# Changing a nanobody at its interface with a sulfurtransferase

The target is a sulfurtransferase from Gammaproteobacteria incertae sedis: MGNLLTGEKPLAFDHDGFMIDAAEWDEEIAEKIALLDGFNSLTPGQWRVIKCLRGEFQAHQMAPPIPAHVCFITHNEPHCLDTLFTSAKEAWRIAGLPNPGEEAQAYM

The starting nanobody, numbered sequentially along its chain, is: QVQLQESGGGLVQAGGSLRLSCAASGTITSFTYMGWYRQAPGKEREFVATISYDGSTKYADSVKGRFTISRDNAKNTVYLQMNSLKPEDTAVYYCAVIDISKRLNIYWGQGTQVTVSS

Predicted structure:
């Protein structure tokens, strides 16, 4: 059984590149994901959108957030994920949200 | 625990080439990215390139076409071939190992200076 009380976590990401356990996310992890993906420090504007993505995910029973809705409520143009993070997938990764499924990935 | 040994930095004229190496010791798994980051005086550390265990690469726009990252998994060593160097490439270059199997543990090298004279 090994160290069940202190056991190491499994992979942070699944094979599609999404975080396996969204509850383990914090701002330090977000900056590490950003660093891995080639970003410098996240700006306040980027942080507002990241936190909104997580808030919407939690508020809607873990359903994938709608990018245009997130952009609207954070006072951005509808394609703000592309503008701020190069892609919706990248915003999703930095926000530490779990794999949204094949259908949602097709629109990223 | 991972320990990193960097080498290959130095002074070179613009247009020249350098090859950086970084050997990793300790526990390295197939869930490990290796990469290079750099920091110029008075600036924040910035991304240069990463390579996954299976060889997938990513580059900063500023170095695409001039720099090539590669790794030798048998030696747990990552390389950065830097061609067509420019004065704006002057920086301390840091090797990084990122273990995505463990809360994104990041291990940094001590840095190696690259200076490109005009």
């Amino acid at each position: 059984m090994g160290n069940l009380l202190t056991g190491e976590k499994p992979l942070a990401f699944d094979h599609d590149g999404f975080m396996i356990d969204a509850a383990e996310w914090d701002e330090e992890i977000a900056e590490k994901i950003a660093l891995l993906d080639g970003f410098n420090s996240l700006t306040p504007g980027q942080w507002r959108v990241i936190k909104c993505l997580r808030g919407e995910f939690q508020a809607h029973q873990m359903a994938p957030p709608i990018p245009a809705h997130v952009c609207f409520i954070t006072h951005n143009e509808p394609h703000c994920l592309d503008t701020l993070f190069t892609s919706a997938k990248e915003a999703w990764r930095i926000a530490g949200l779990p794999n949204p499924g094949e259908e949602a990935q097709a629109y990223m | 625990q991972v320990q990193l040994q960097e080498s290959g930095g130095g002074l070179v004229q613009a247009g020249g080439s350098l090859r950086l190496s970084c050997a990793a010791s300790g526990t390295i798994t197939s869930f490990t990215y290796m990469g290079w980051y750099r920091q110029a005086p008075g600036k924040e550390r910035e991304f240069v390139a990463t390579i996954s265990y299976d060889g997938s690469t990513k580059y900063a726009d500023s170095v695409k076409g001039r720099f090539t990252i590669s790794r030798d998994n048998a030696k747990n060593t990552v390389y950065l071939q830097m061609n067509s160097l420019k004065p704006e490439d002057t920086a301390v270059y840091y090797c990084a190992v990122i273990d995505i199997s463990k809360r994104l543990n990041i291990y940094w090298g001590q840095g190696t200076q690259v200076t490109v004279s005009s």

Every structure and binding effect described here is a computer prediction, not a measurement.

## The CDR3 loop

Which is predicted to bind more tightly, the design with S101A and R103L or its parent sequence, the starting nanobody?

Result: The parent sequence. There, binder S101 only grazes the target loop from K9 to A12, while binder R103 forms salt bridges with target D26 and E28 and rests against I29. Leucine cannot pair with acids, which may explain the loss, but the design has no reliable modelled pose and the changes come together. Neither is kept.

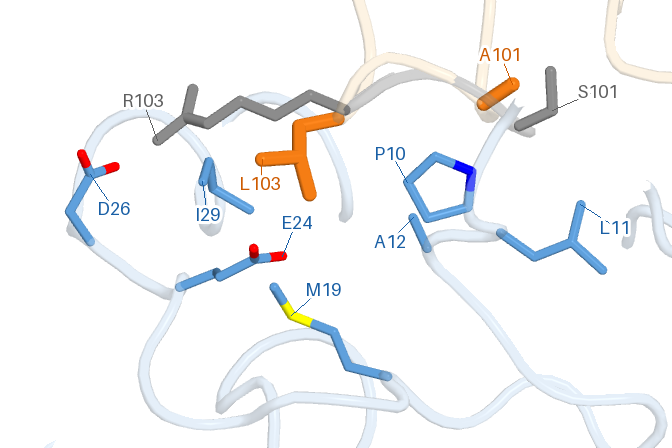
S101A and R103L near target P10, L11, A12, E24, D26 and I29, with old side chains in gray, new ones in orange and target residues in blue. Dashes in these pictures mark polar contacts in a single prediction; the description keeps to bonds found in a majority of the models.

How would you characterise the effect of I100Y with L104F, both in CDR3?

Result: Predicted binding is severely impaired, and both are dropped. In the parent sequence, binder I100 makes a backbone-to-backbone hydrogen bond with target A12 and lies against F13, while binder L104 nestles among target F13, K32 and I33. The design finds no dependable pose. Aromatic rings may crowd this shared surface, though this pair cannot show which change matters.

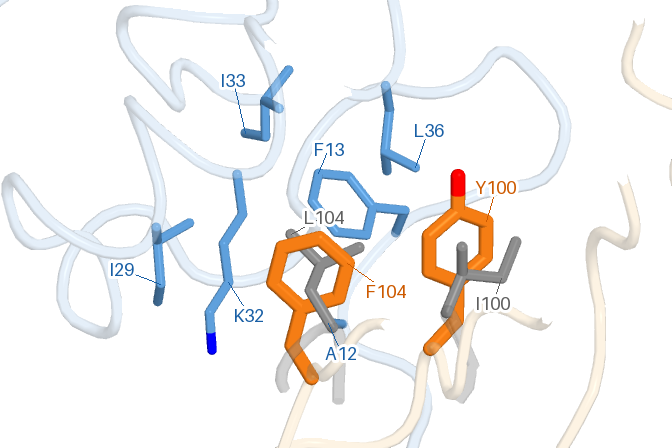
I100Y and L104F beside target A12, F13, K32 and I33.

Is S101V, in the same loop, worth synthesizing if the goal is tighter binding?

Result: Likely yes, as predicted binding improves. Where serine only skimmed the target, valine packs against target K9. Binder K102 also gains a backbone-to-backbone hydrogen bond with target P10, and the backbone of binder L104 gains one to target K32. Valine's branched side chain favors an extended backbone, so it may settle CDR3 alongside the target loop. This design becomes the parent sequence.

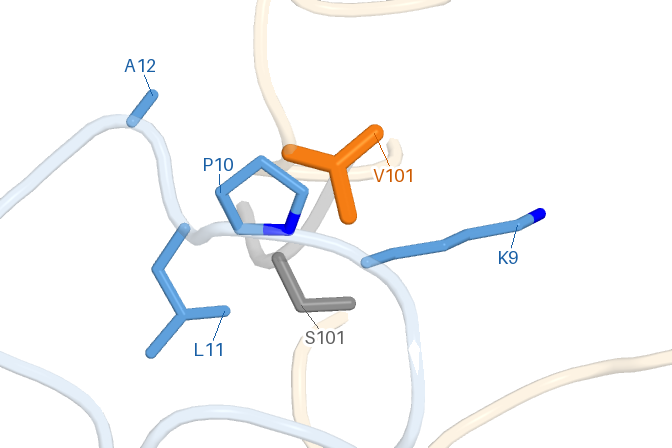
S101V next to target K9, P10, L11 and A12.

## CDR1 and the contacts around the target helix

Would Y33F, in CDR1, disrupt binding?

Result: Yes, predicted binding falls sharply. Binder Y33 leans on L36 in a target helix, whereas the phenylalanine design cannot be placed with confidence. The change removes only a hydroxyl, which has no evident hydrogen bond to the target, so the contacts do not explain the drop. The parent sequence stands.

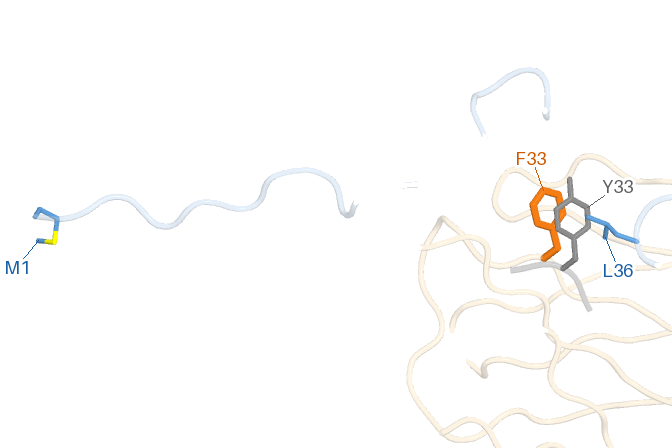
Y33F with target M1 and L36.

Would F31L, also in CDR1, strengthen the nanobody's grip?

Result: No, predicted binding stays roughly where it was. Binder F31 packs against L11 in a target loop, and leucine does the same. This contact apparently does not require an aromatic ring. With nothing gained, F31 stays in the parent sequence.

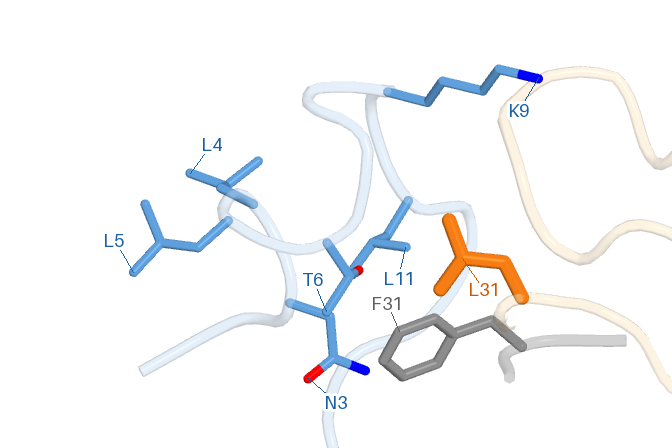
F31L near target T6, K9 and L11.

Which is expected to bind more tightly, the parent sequence or a design with only L104F in CDR3?

Result: The parent sequence, by a wide margin. Its L104 touches target A12, F13, K32 and I33, and its backbone hydrogen-bonds to K32. With phenylalanine, no credible pose emerges. This isolates one change from the earlier aromatic pair and suggests that a broad, rigid ring fits poorly between the target's loop and helix. The change is discarded.

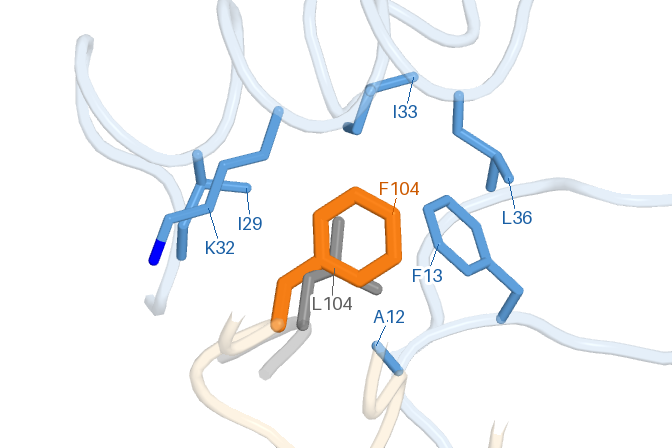
L104F among target A12, F13, I29, K32, I33 and L36.

What does Y33Q, in CDR1, do to binding?

Result: Predicted binding is greatly impaired. The binder's tyrosine lies against target L36, but glutamine keeps no consistent contact with the target. A flexible polar amide is probably a poor replacement for a ring beside leucine. The parent sequence keeps Y33.

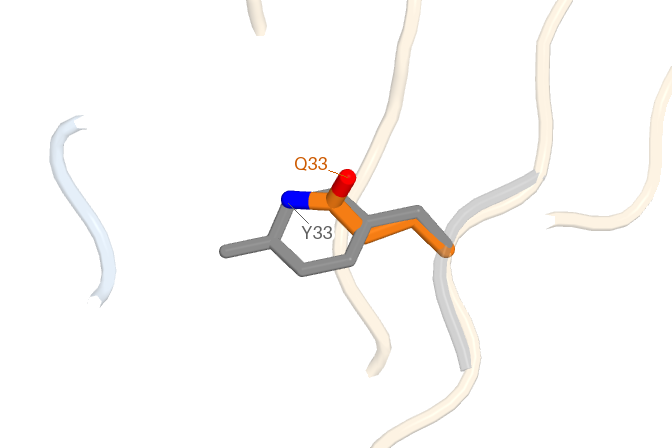
Y33Q, with the earlier binder laid onto the new pose and no target residue close enough to be drawn.

Is a design with R103M and L104I, neighbors in CDR3, worth making for tighter binding?

Result: No, it is predicted to bind far worse. In the parent sequence, binder R103 pairs with target D26 and E28, hydrogen-bonds to the backbone of E24, packs against I29, and bonds through its own backbone to K32. Methionine holds none of these contacts. Binder I104 retains those of leucine except for target A12. Losing arginine's charge and hydrogen-bond donors looks the likelier cause, although the pair does not separate the effects. Both are set aside.

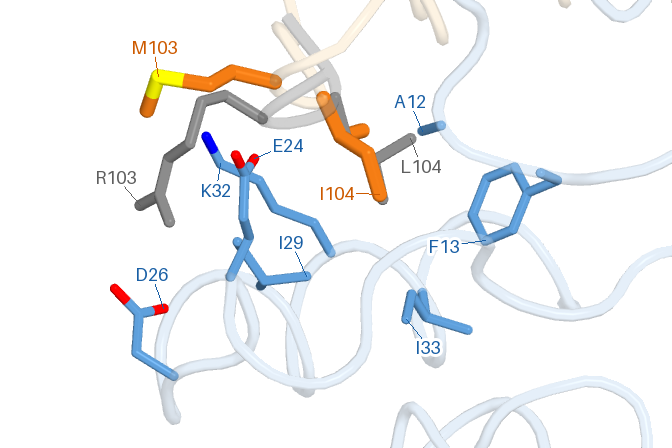
R103M and L104I near target F13, E24, D26, I29, K32 and I33.

Would T57A in CDR2, together with L104M in CDR3, disrupt binding?

Result: No, they enhance predicted binding. Binder position 57 has no lasting target contact as either threonine or alanine. Binder M104 keeps the packing against target F13, K32 and I33 and the backbone bond to K32, while giving up A12. Its flexible, unbranched chain may adapt well to this space, but the contacts show no obvious gain and neither change can be credited alone. Both enter the parent sequence.

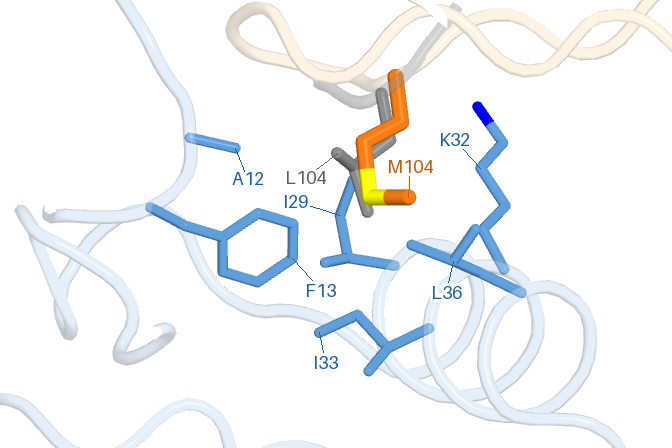
L104M among target A12, F13, I29, K32, I33 and L36.

## CDR2 and its neighboring loops

Would T50P, in CDR2, tighten the hold on the target?

Result: No, it weakens the predicted grip. Threonine and proline both just brush target L36, but elsewhere binder I106 loses its contact with target L35. Proline restricts the backbone and removes an amide hydrogen, so it may disturb the strand supporting this face of the nanobody. T50 stays.

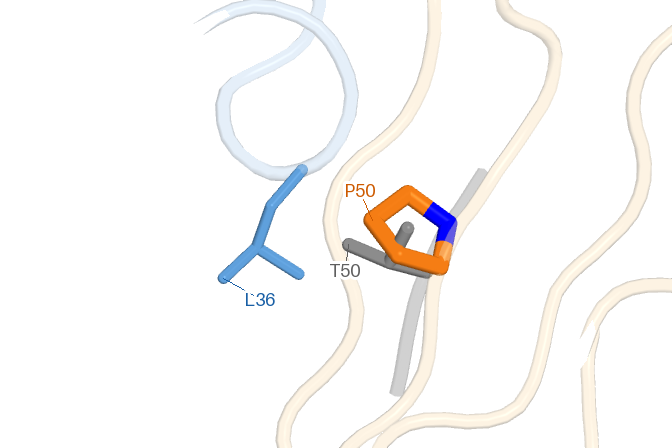
T50P beside target L36.

Which is predicted to hold the target better, the parent sequence or a design with K58R in CDR2 and R103W in CDR3?

Result: The parent sequence, by far. Binder R58 preserves lysine's hydrogen bond to the backbone of target D37, and adds packing on D37 and a salt bridge with target E90. Binder W103, however, keeps only its backbone bond to target K32, losing E24, D26, E28 and I29. That loss probably outweighs anything gained at 58, whose separate effect is unknown. Neither change is retained.

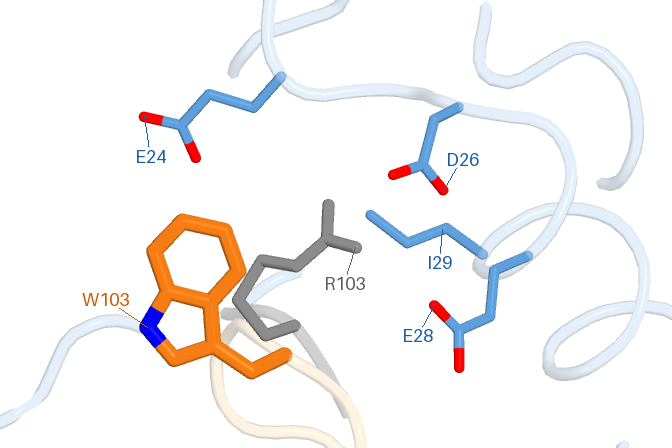
R103W facing target E24, D26, E28 and I29.

How does binding respond to T50Y in CDR2 combined with I98V in CDR3?

Result: Predicted binding is heavily impaired. In the parent sequence, binder T50 lightly touches target L36 and binder I98 packs against it. The design has no trustworthy pose. Tyrosine might crowd L36, or the shorter valine might leave a gap, and the pair cannot distinguish these. Both are dropped.

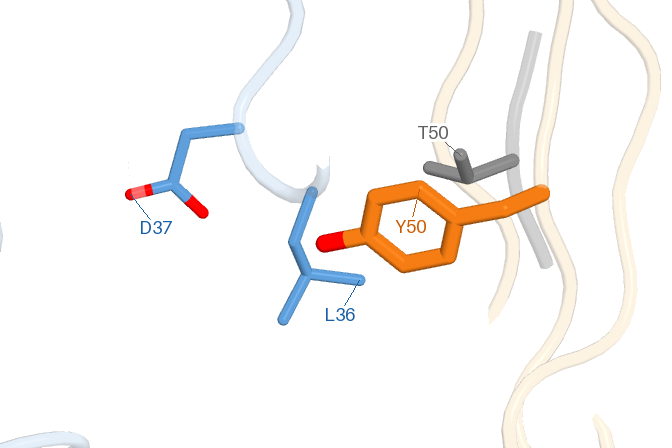
T50Y near target L36 and D37.

Is R103L on its own, in CDR3, worth synthesizing for tighter binding?

Result: No, it is expected to bind worse. Binder L103 keeps the backbone bond to target K32 but loses the salt bridges with D26 and E28, the hydrogen bond to E24 and the packing on I29. This single change supports what the pairs suggested: the acidic patch seems to favor a long, positively charged side chain over a hydrophobic one. R103 stays.

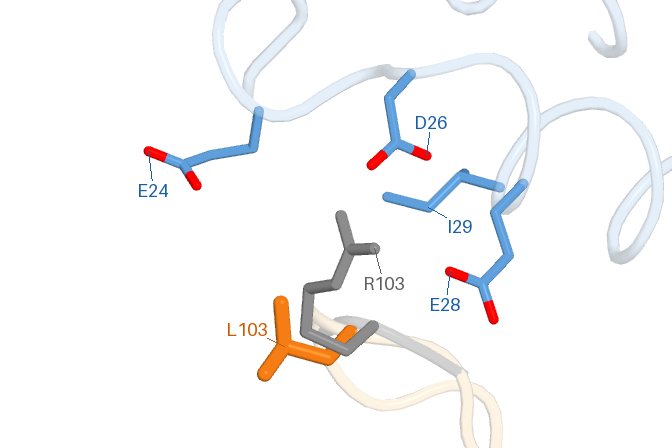
R103L facing target E24, D26, E28 and I29.

Would Y33E in CDR1, with M104I in CDR3, disrupt binding?

Result: Yes, predicted binding is weakened. Binder E33 scarcely reaches target L36, where tyrosine packed, and binder I104 keeps target F13 and K32 but loses target I33. Binder I100 picks up target L36, yet binder K58 loses its bond to target D37 and binder I106 loses target L35. A charge beside leucine and a shorter reach at 104 could each contribute. The parent sequence is unchanged.

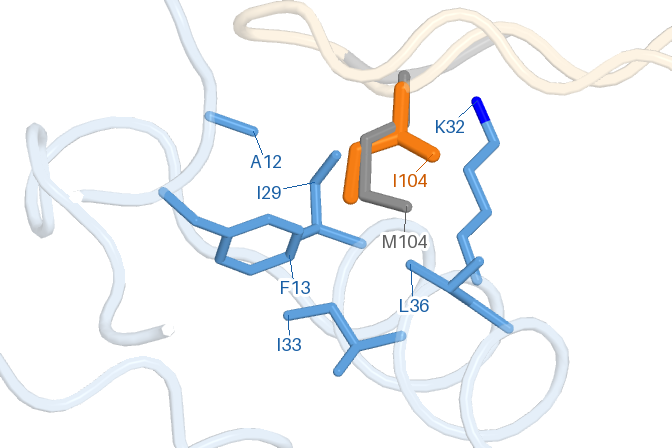
M104I near target F13, K32, I33 and L36.

Would K58Y in CDR2 and D99Q in CDR3 strengthen the grip?

Result: No, the predicted grip is much weaker. Binder K58 donates a hydrogen bond to the backbone of target D37, while binder D99 has no regular target contact. The design yields no convincing pose. Tyrosine may be unable to replace lysine near this acidic residue, or D99 may help shape CDR3 from within. Neither change is kept.

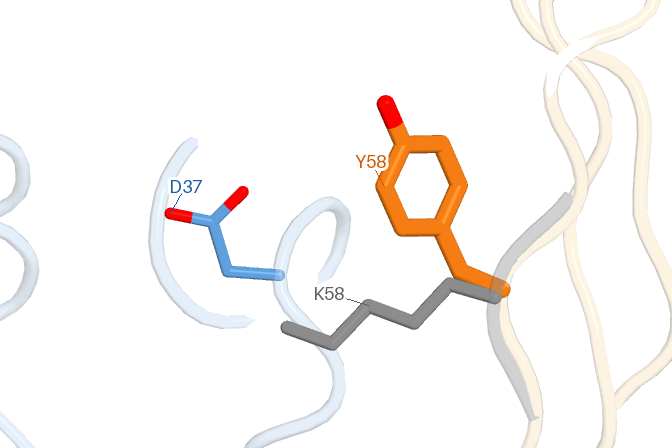
K58Y near target D37, with the variant laid onto the earlier design's pose.

Which is predicted to bind more tightly, the parent sequence or a design with F31S and Y33F in CDR1?

Result: The design with F31S and Y33F. Binder S31 trades phenylalanine's packing on target L11 for glancing contacts with T6 and L11. Binder F33 packs on target L36 as tyrosine did, and binder K58 gains a salt bridge with target E90. A smaller residue at 31 may let the nanobody settle differently, though F31S is never tried alone. Y33F by itself fared very poorly in an earlier parent sequence lacking T57A and L104M, so its effect appears to depend on context. Both changes are kept.

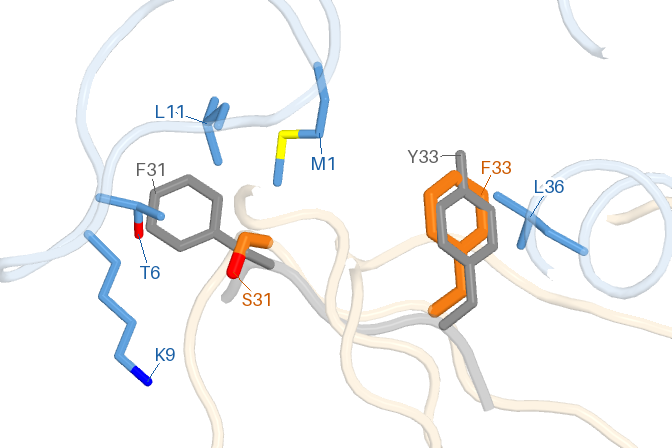
F31S and Y33F near target T6, K9, L11 and L36.

## The whole interface

The best design overall carries F31S, Y33F, T57A, S101V and L104M. It has a confidently modelled interface and is predicted to bind far better than the starting nanobody.

Its sequence is: QVQLQESGGGLVQAGGSLRLSCAASGTITSSTFMGWYRQAPGKEREFVATISYDGSAKYADSVKGRFTISRDNAKNTVYLQMNSLKPEDTAVYYCAVIDIVKRMNIYWGQGTQVTVSS

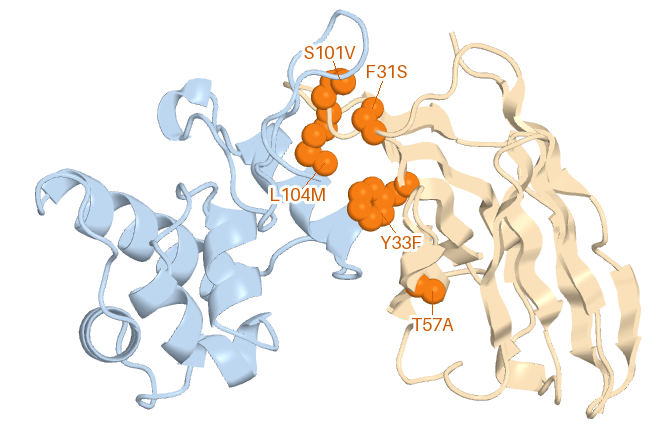
The final complex, with the target in pale blue, the binder in pale orange and the side chains that differ from the start as orange spheres.

What does this target want from a binder? The predictions favor a CDR3 that lies along the target loop from K9 to F13, with backbone hydrogen bonds from binder I100 and K102 and a small, branched valine at 101. They favor arginine at binder 103 against the acidic patch of target E24, D26 and E28. At binder 104, they favor methionine or leucine against target F13, K32 and I33.

Around target L35 and L36, the modelled interface is largely hydrophobic: an aromatic ring at binder 33, isoleucines at 98 and 106, and framework Y37 and W108, with binder F47 against target G38. Binder K58 supplies a positive charge near target D37 and E90, while binder 31 appears not to need a ring.

The predictions argue against hydrophobic replacements at binder 103, phenylalanine at 104, glutamine at 33 and proline at 50. Glutamate at 33, isoleucine at 104 and tyrosine at 50, 58 or 100 also call for caution, though each appears only alongside another change.